User: The target is Stage II sporulation protein AA (anti-sigma F factor antagonist) from Paenibacillus.

Target sequence: MSEQPLQIETRKFPSGMVLKLEGDLSKAAEGKLIAGFEQESELGRSIRFLALDLTKVDYINSGGMAVLIRLARMGSKAGVHTFAWGITPHYEKLFRMVGLTEFMMIYPNEFAVMQRIEALEL

Starting binder: MDVDKEELVAIIDSADPEWYRRFVARLLRENTSPAGRERVRRILEFFAERASPPIRRAARETLRQLDRQ

A model of the two together, with the target as the first chain:
Amino acid sequence: MSEQPLQIETRKFPSGMVLKLEGDLSKAAEGKLIAGFEQESELGRSIRFLALDLTKVDYINSGGMAVLIRLARMGSKAGVHTFAWGITPHYEKLFRMVGLTEFMMIYPNEFAVMQRIEALEL
Amino acid sequence: MDVDKEELVAIIDSADPEWYRRFVARLLRENTSPAGRERVRRILEFFAERASPPIRRAARETLRQLDRQ
Repeated sequence: MSEQPLQIETRKFPSGMVLKLEGDLSKAAEGKLIAGFEQESELGRSIRFLALDLTKVDYINSGGMAVLIRLARMGSKAGVHTFAWGITPHYEKLFRMVGLTEFMMIYPNEFAVMQRIEALEL
Repeated sequence: MDVDKEELVAIIDSADPEWYRRFVARLLRENTSPAGRERVRRILEFFAERASPPIRRAARETLRQLDRQ
């Protein structure tokens, strides 16, 4: 019954934010991740980009996958482009199989994501 | 695309019925050959056996629809 608590570090920029996640991603993360996204909306911020740094995520169980699915769908409905980097080939294959990559674009690293964001801002 | 079917069921079960329908629609769209359709059928049979009641019922309905094609 022991899970490492997920740590979330948020870096904001004018058009979006980067969430750096560390630890195990499970259903327990839902509150932190969803509330963070909703809080930005309630503060009147019209973010366009949500980027997830998954480099320090050791394990994603089925509940964590469901949380990612929910977050990506909420983003898509709000017109937010969602990105991620730092996952293993196993998780990338799993993301594609379950359909998450239709709502969350996987990139090799933060630099590649920020280049894409810059292009989309034009 | 070979992934652990147990893990796949657990993820889809943890999402919601709309995601299941989206997942199945994509599988059918991407697997149109006779062999591909048989692979999709085997996946759906696994869902019909192992998923939670809502997803099990949806998988059985999908299998019935495939049998009528």

Reply: All structures and outcomes here are computed predictions, with no binding measurements behind them.

User: What does W19L do to the binder?

Reply: It ranks far worse than the starting design. W19, in binder helix 2, lies against target I69, R73, V98, G99, L100 and F103 and hydrogen-bonds to the V98 backbone. With leucine, the binder cannot be reliably placed, plausibly because this smaller side chain covers less surface and cannot donate that bond.

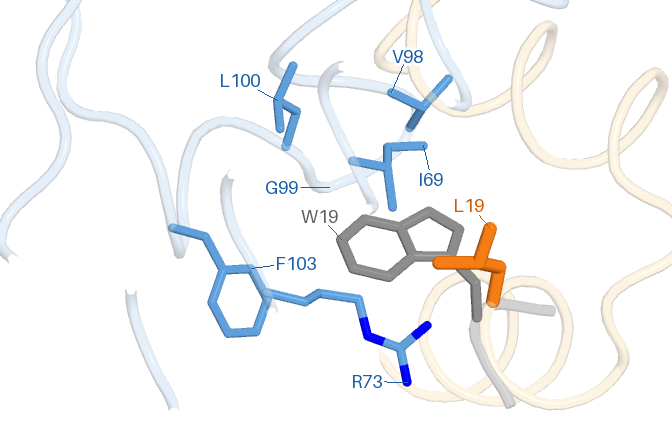
W19L laid onto the earlier pose, with the old side chain gray, the new one orange, and target I69, R73, V98, G99, L100 and F103 blue. In every panel, a dashed line is a polar contact in that particular model; the text follows the consensus of the predictions, so the two can differ.

User: What about E18Q together with R26E?

Reply: Predicted affinity is much lower. In the starting design, these helix 2 residues form salt bridges, E18 with target R73 and R26 with target E102. R26 also hydrogen-bonds to the target backbone at R96 and M97. The variant has no dependable binding mode. E26 may repel E102, but the two substitutions' effects cannot be separated.

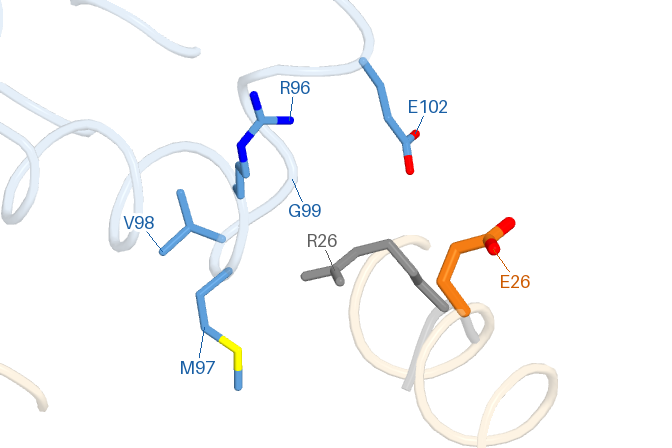
R26E laid onto the earlier pose, beside target R96, M97 and E102.

User: And R26N alone?

Reply: It scores far below the starting design, and its placement is uncertain. Asparagine can form hydrogen bonds, but it is neutral and probably too short to reach both the target backbone and E102 as arginine does.

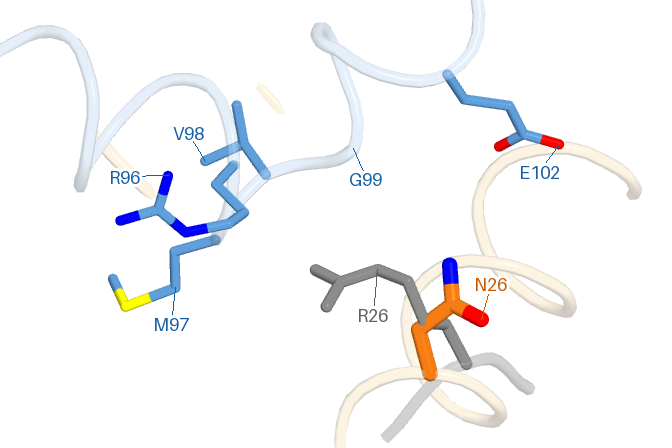
R26N with target R96, M97 and E102.

User: How does A15V fare?

Reply: It ranks better and becomes the template, the design on which further variants are built. A15, in the loop between binder helices 1 and 2, only grazes target A66 and I69. Valine nestles against both, suggesting that its extra methyl groups fill a small hydrophobic gap. The backbone of binder S14 also gains a hydrogen bond to target R70, while W19 loses contact with target L100.

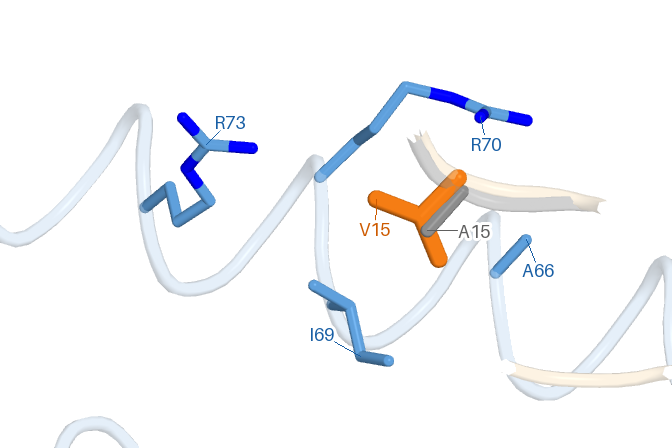
A15V with target A66, I69, R70 and R73.

User: What happens with R22L?

Reply: Predicted affinity is about unchanged, so the template stays. R22, in binder helix 2, pairs with target E102 and rests on F103. Leucine makes no lasting contact, and binder E18 loses its salt bridge to target R73. These interactions seem dispensable here, perhaps because water competes well for exposed charges.

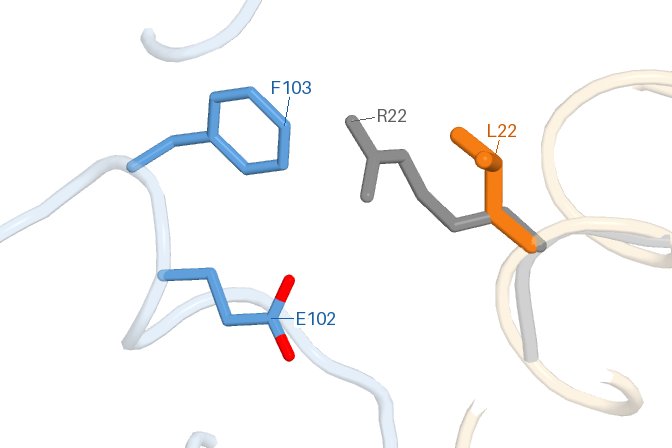
R22L with target E102 and F103.

User: How about combining I11V and I12A?

Reply: The pair ranks far worse than the template. In binder helix 1, I11 contacts target S62, M65, L94 and V98, and I12 contacts V98. V11 no longer reaches L94, and A12 has no stable contact. Binder W19 gains packing with target V98 but loses it with R73, G99 and F103. Trimming both side chains probably loosens the hydrophobic fit, though neither can be blamed individually.

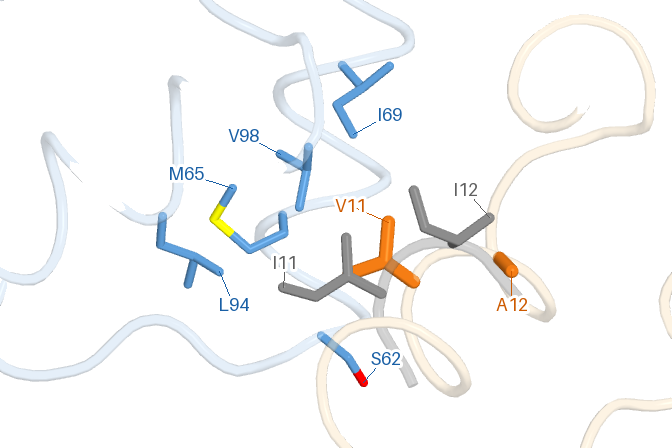
I11V and I12A with target S62, M65, I69, L94 and V98.

User: What do V15A and R22Y do together?

Reply: They score about level with the template, and neither is kept. Binder residue 15 again only brushes target A66 and I69. Y22 gives up arginine's salt bridge but lies against target G99, E102 and F103, hydrogen-bonding to E102 and the G99 backbone. Binder F23 and R26 gain contact with target V98 and G99, respectively, while the S14 bond to target R70 and the R26 bridge to E102 disappear. Since valine helps at position 15, tyrosine may be offsetting its removal.

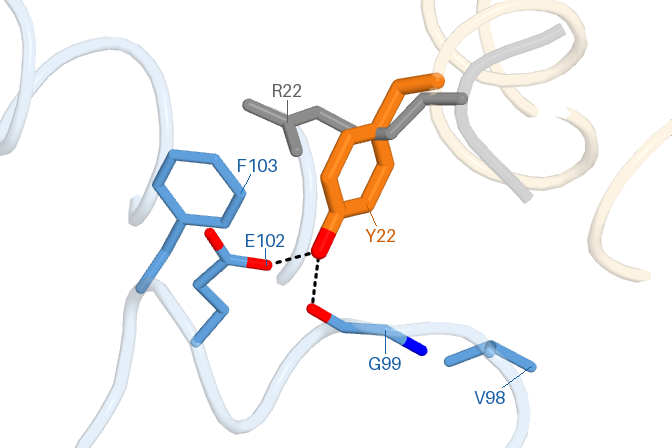
R22Y with target V98, G99, E102 and F103.

User: What is the result for R26M?

Reply: Predicted affinity is far lower, and no trustworthy complex emerges. Methionine is long and flexible, but lacks the charge and hydrogen-bond donors that arginine offers target E102 and the R96 and M97 backbone. Taken with R26N, this suggests that the position needs both reach and a positive, bond-donating tip.

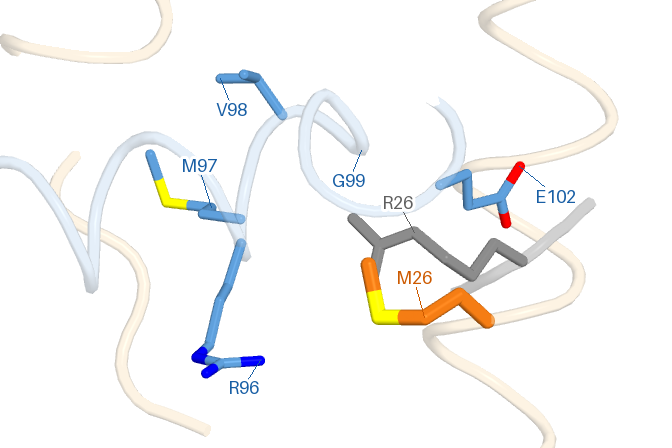
R26M with target R96, M97 and E102.

User: And A10M?

Reply: It ranks about the same and is not carried forward. In binder helix 1, methionine turns alanine's glancing contact with target S62 into a fuller one, while binder E18 loses its bridge to target R73. A hydrophobic chain probably gains little against a small polar serine.

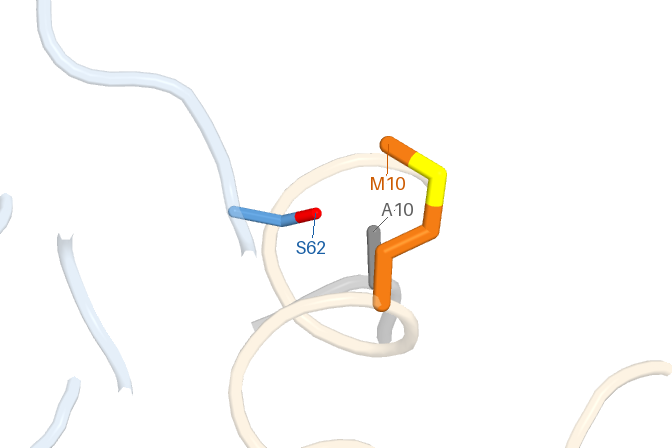
A10M with target S62.

User: How does W19V compare?

Reply: It scores far below the template. Valine still touches target R73, but loses tryptophan's contacts with I69, G99 and F103 and its hydrogen bond to the V98 backbone. Binder V3 also parts from target K93. As with leucine, a smaller aliphatic group appears unable to stand in for the ring.

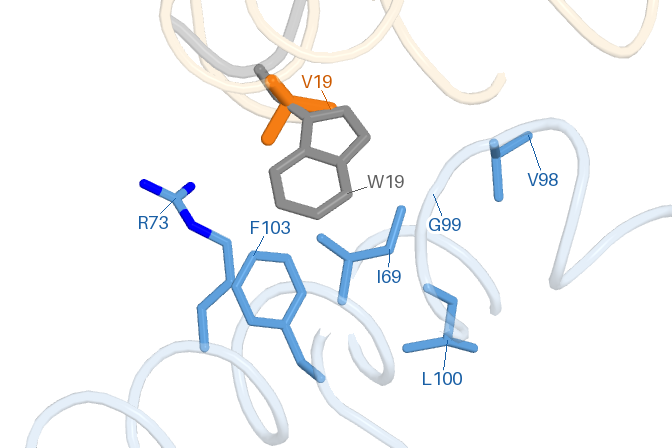
W19V with target I69, R73, V98, G99 and F103.

User: What does D16W do?

Reply: The variant ranks much worse. D16, in the binder loop, forms a salt bridge with target R73, whereas tryptophan finds no consistent partner. Binder R22 also loses its hold on target E102 and F103. The cause could be the missing charge, a bulky ring disturbing the loop, or both.

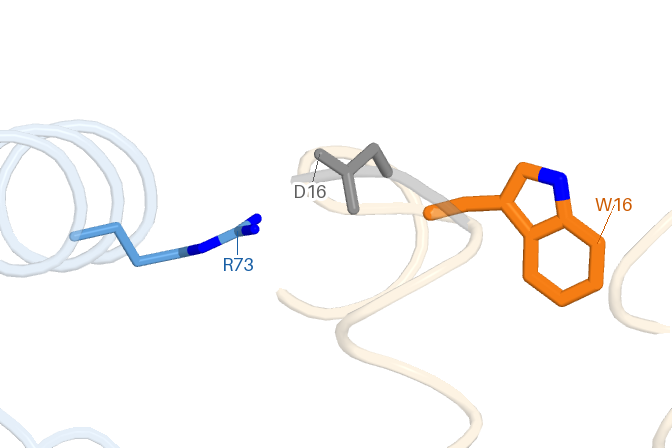
D16W with target R73.

User: What about W19Y?

Reply: Predicted affinity is higher, and W19Y joins A15V in the template. Tyrosine stays against target I69 and R73 and hydrogen-bonds to the backbone of G99 as well as V98. Packing with G99 and F103 is lost, as is binder V3's contact with target K93. The hydroxyl likely suits this stretch of backbone, while the ring preserves enough hydrophobic cover.

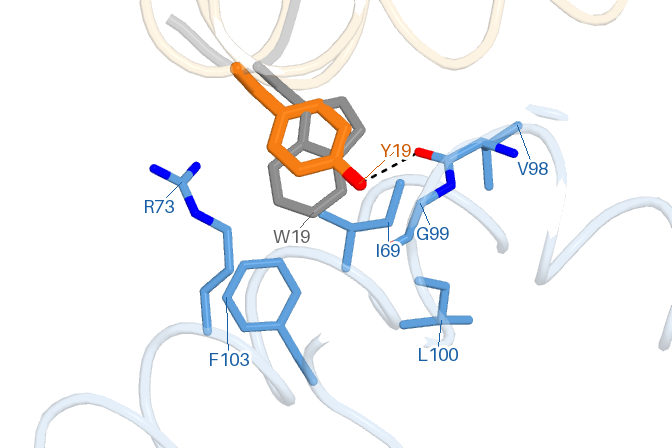
W19Y with target I69, R73, V98, G99 and F103.

User: How does I12F come out?

Reply: It scores on a par with the template, which keeps I12. Either side chain reaches from binder helix 1 to target V98, and the larger ring finds no additional partner.

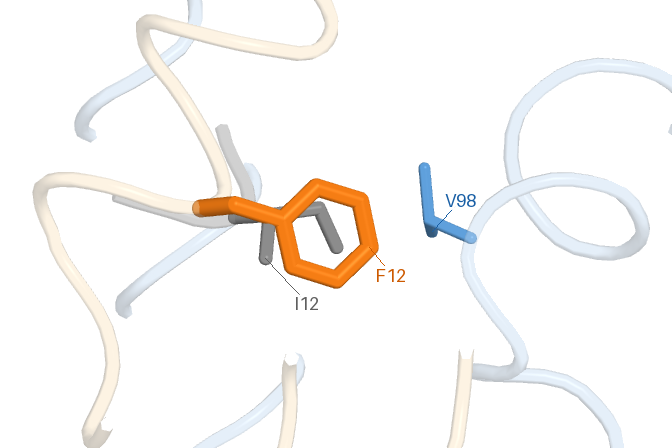
I12F with target V98.

User: And V15W?

Reply: It ranks far worse. Valine fits against target A66 and I69, but with tryptophan the binder has no convincing placement. Given the alanine result, this site seems to have room for a modest hydrophobic group, but not a double ring.

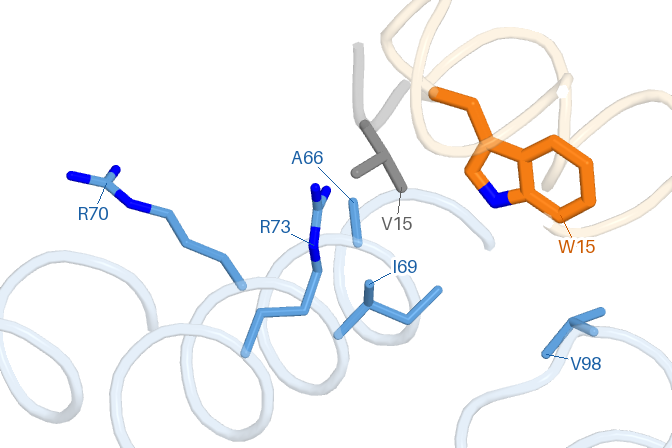
V15W with target A66, I69, R70, R73 and V98.

User: What is the effect of Q65E?

Reply: Predicted affinity hardly moves, and the template is unchanged. This position in binder helix 4 has no persistent target contact with either residue, which probably explains why the added charge matters so little.

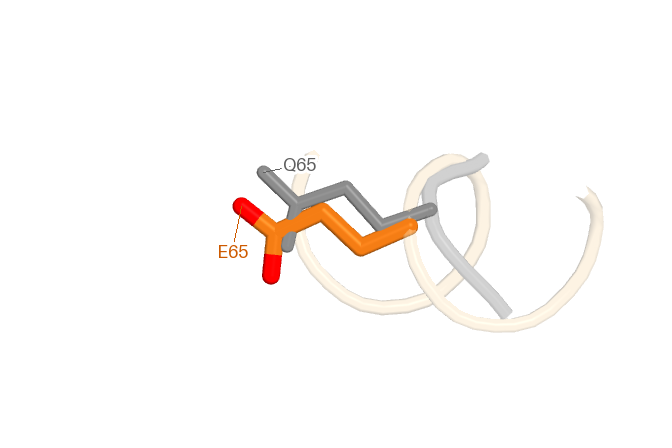
Q65E, with no target residue near enough to draw.

User: How does Y19M fare?

Reply: It scores far below the template. Methionine contacts target I69, R73, G99 and F103, but tyrosine's hydrogen bonds to the V98 and G99 backbone are gone. Hydrophobic contact alone thus looks insufficient. Tryptophan and tyrosine both offer a ring and a donor, while leucine, valine and methionine side chains offer neither.

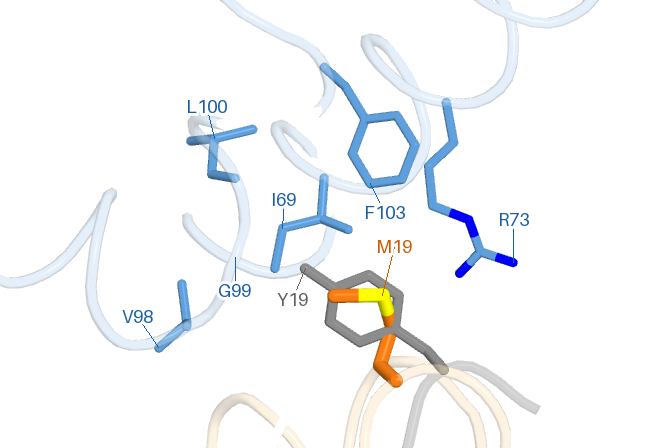
Y19M with target I69, R73, V98, G99 and F103.

User: What happens when L8A is paired with E18K?

Reply: Predicted affinity is much lower, and the binder's position becomes uncertain. In the template, L8 in helix 1 leans on target M97, while E18 only skims target R73. Alanine may leave a hydrophobic gap and lysine may repel R73, but either or both could be responsible.

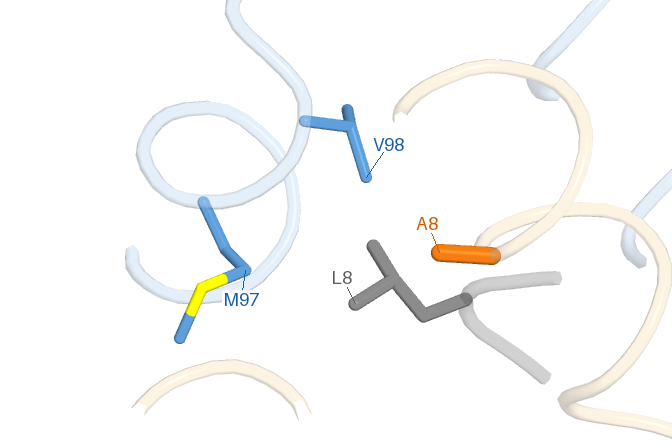
L8A with target M97 and V98.

User: And I12F together with S14Q?

Reply: This variant ranks better, and both substitutions enter the template. F12 keeps the contact with target V98. Q14, also in binder helix 1, hydrogen-bonds to target S62, replacing the S14 backbone bond to target R70. Binder Y19 gains contact with target F103, while I11 leaves target V98 and D16 loses its bridge to target R73. Because I12F alone is neutral, the gain points to glutamine's longer polar reach, possibly in concert with F12.

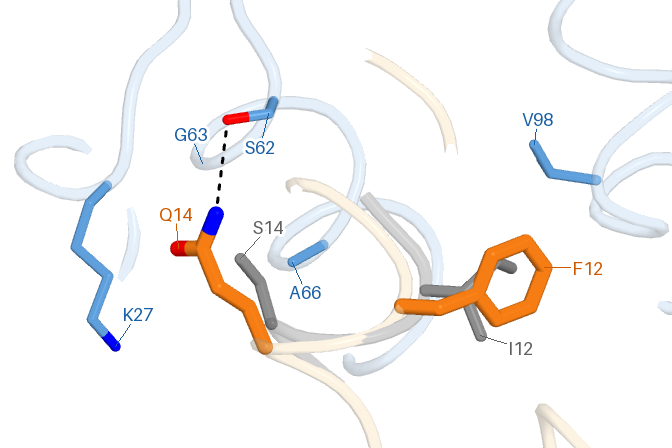
S14Q and I12F with target K27, S62, G63, A66 and V98.

User: What does M1W do?

Reply: It ranks about even with the template and is not kept. M1, in the binder's N-terminal loop, has no regular target contact in this template. Tryptophan settles on target M97 while binder L8 loses that contact, so one interaction may simply replace another.

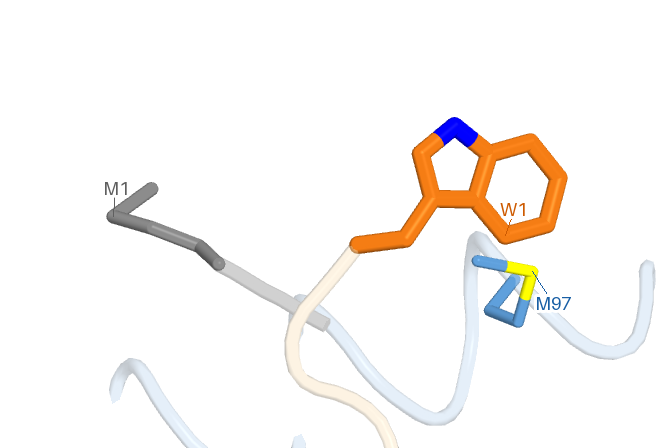
M1W beside target M97, with the old binder laid onto the new pose.

User: Which design is best overall?

Reply: The one carrying I12F, S14Q, A15V and W19Y. It ranks far better than the starting design, and its interface is predicted with confidence.

Final binder: MDVDKEELVAIFDQVDPEYYRRFVARLLRENTSPAGRERVRRILEFFAERASPPIRRAARETLRQLDRQ

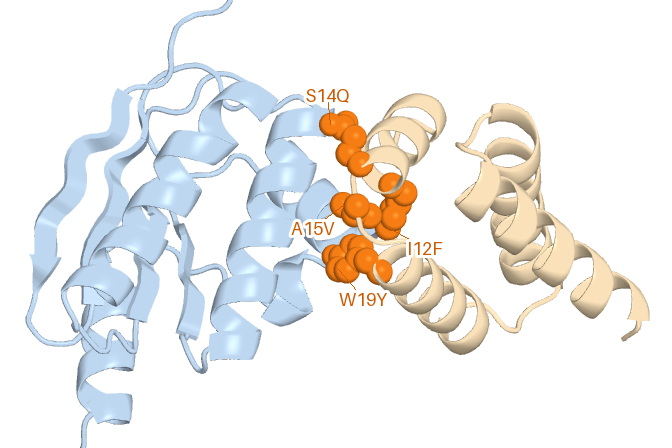
The final complex, with the target pale blue, the binder pale orange, and side chains that differ from the start as orange spheres.

User: What does this target want from a binder?

Reply: The predictions favor hydrophobic packing combined with hydrogen bonds to the target backbone from R96 to L100. Binder position 19 does best with an aromatic donor, especially tyrosine, which in the final design contacts target I69, R73, V98 and F103 and bonds to the V98, G99 and L100 backbone. Position 26 favors arginine, linking the target's R96 and M97 backbone with E102.

Around these, the favored binder has valine at 15 against target A66 and I69, and glutamine at 14 for target S62. Its hydrophobic face sets I11 against target S62, M65 and L94, isoleucine or phenylalanine at 12 against target V98, and V3, L8 and F23 against target M97. Binder E18 pairs with target R73, though that bridge appears expendable, and binder positions 1, 10, 22 and 65 tolerate the substitutions tried.

The predictions disfavor aliphatic residues at binder position 19, replacing R26, and tryptophan at 15 or 16. They also argue against shrinking 11 and 12 together, or combining L8A with E18K.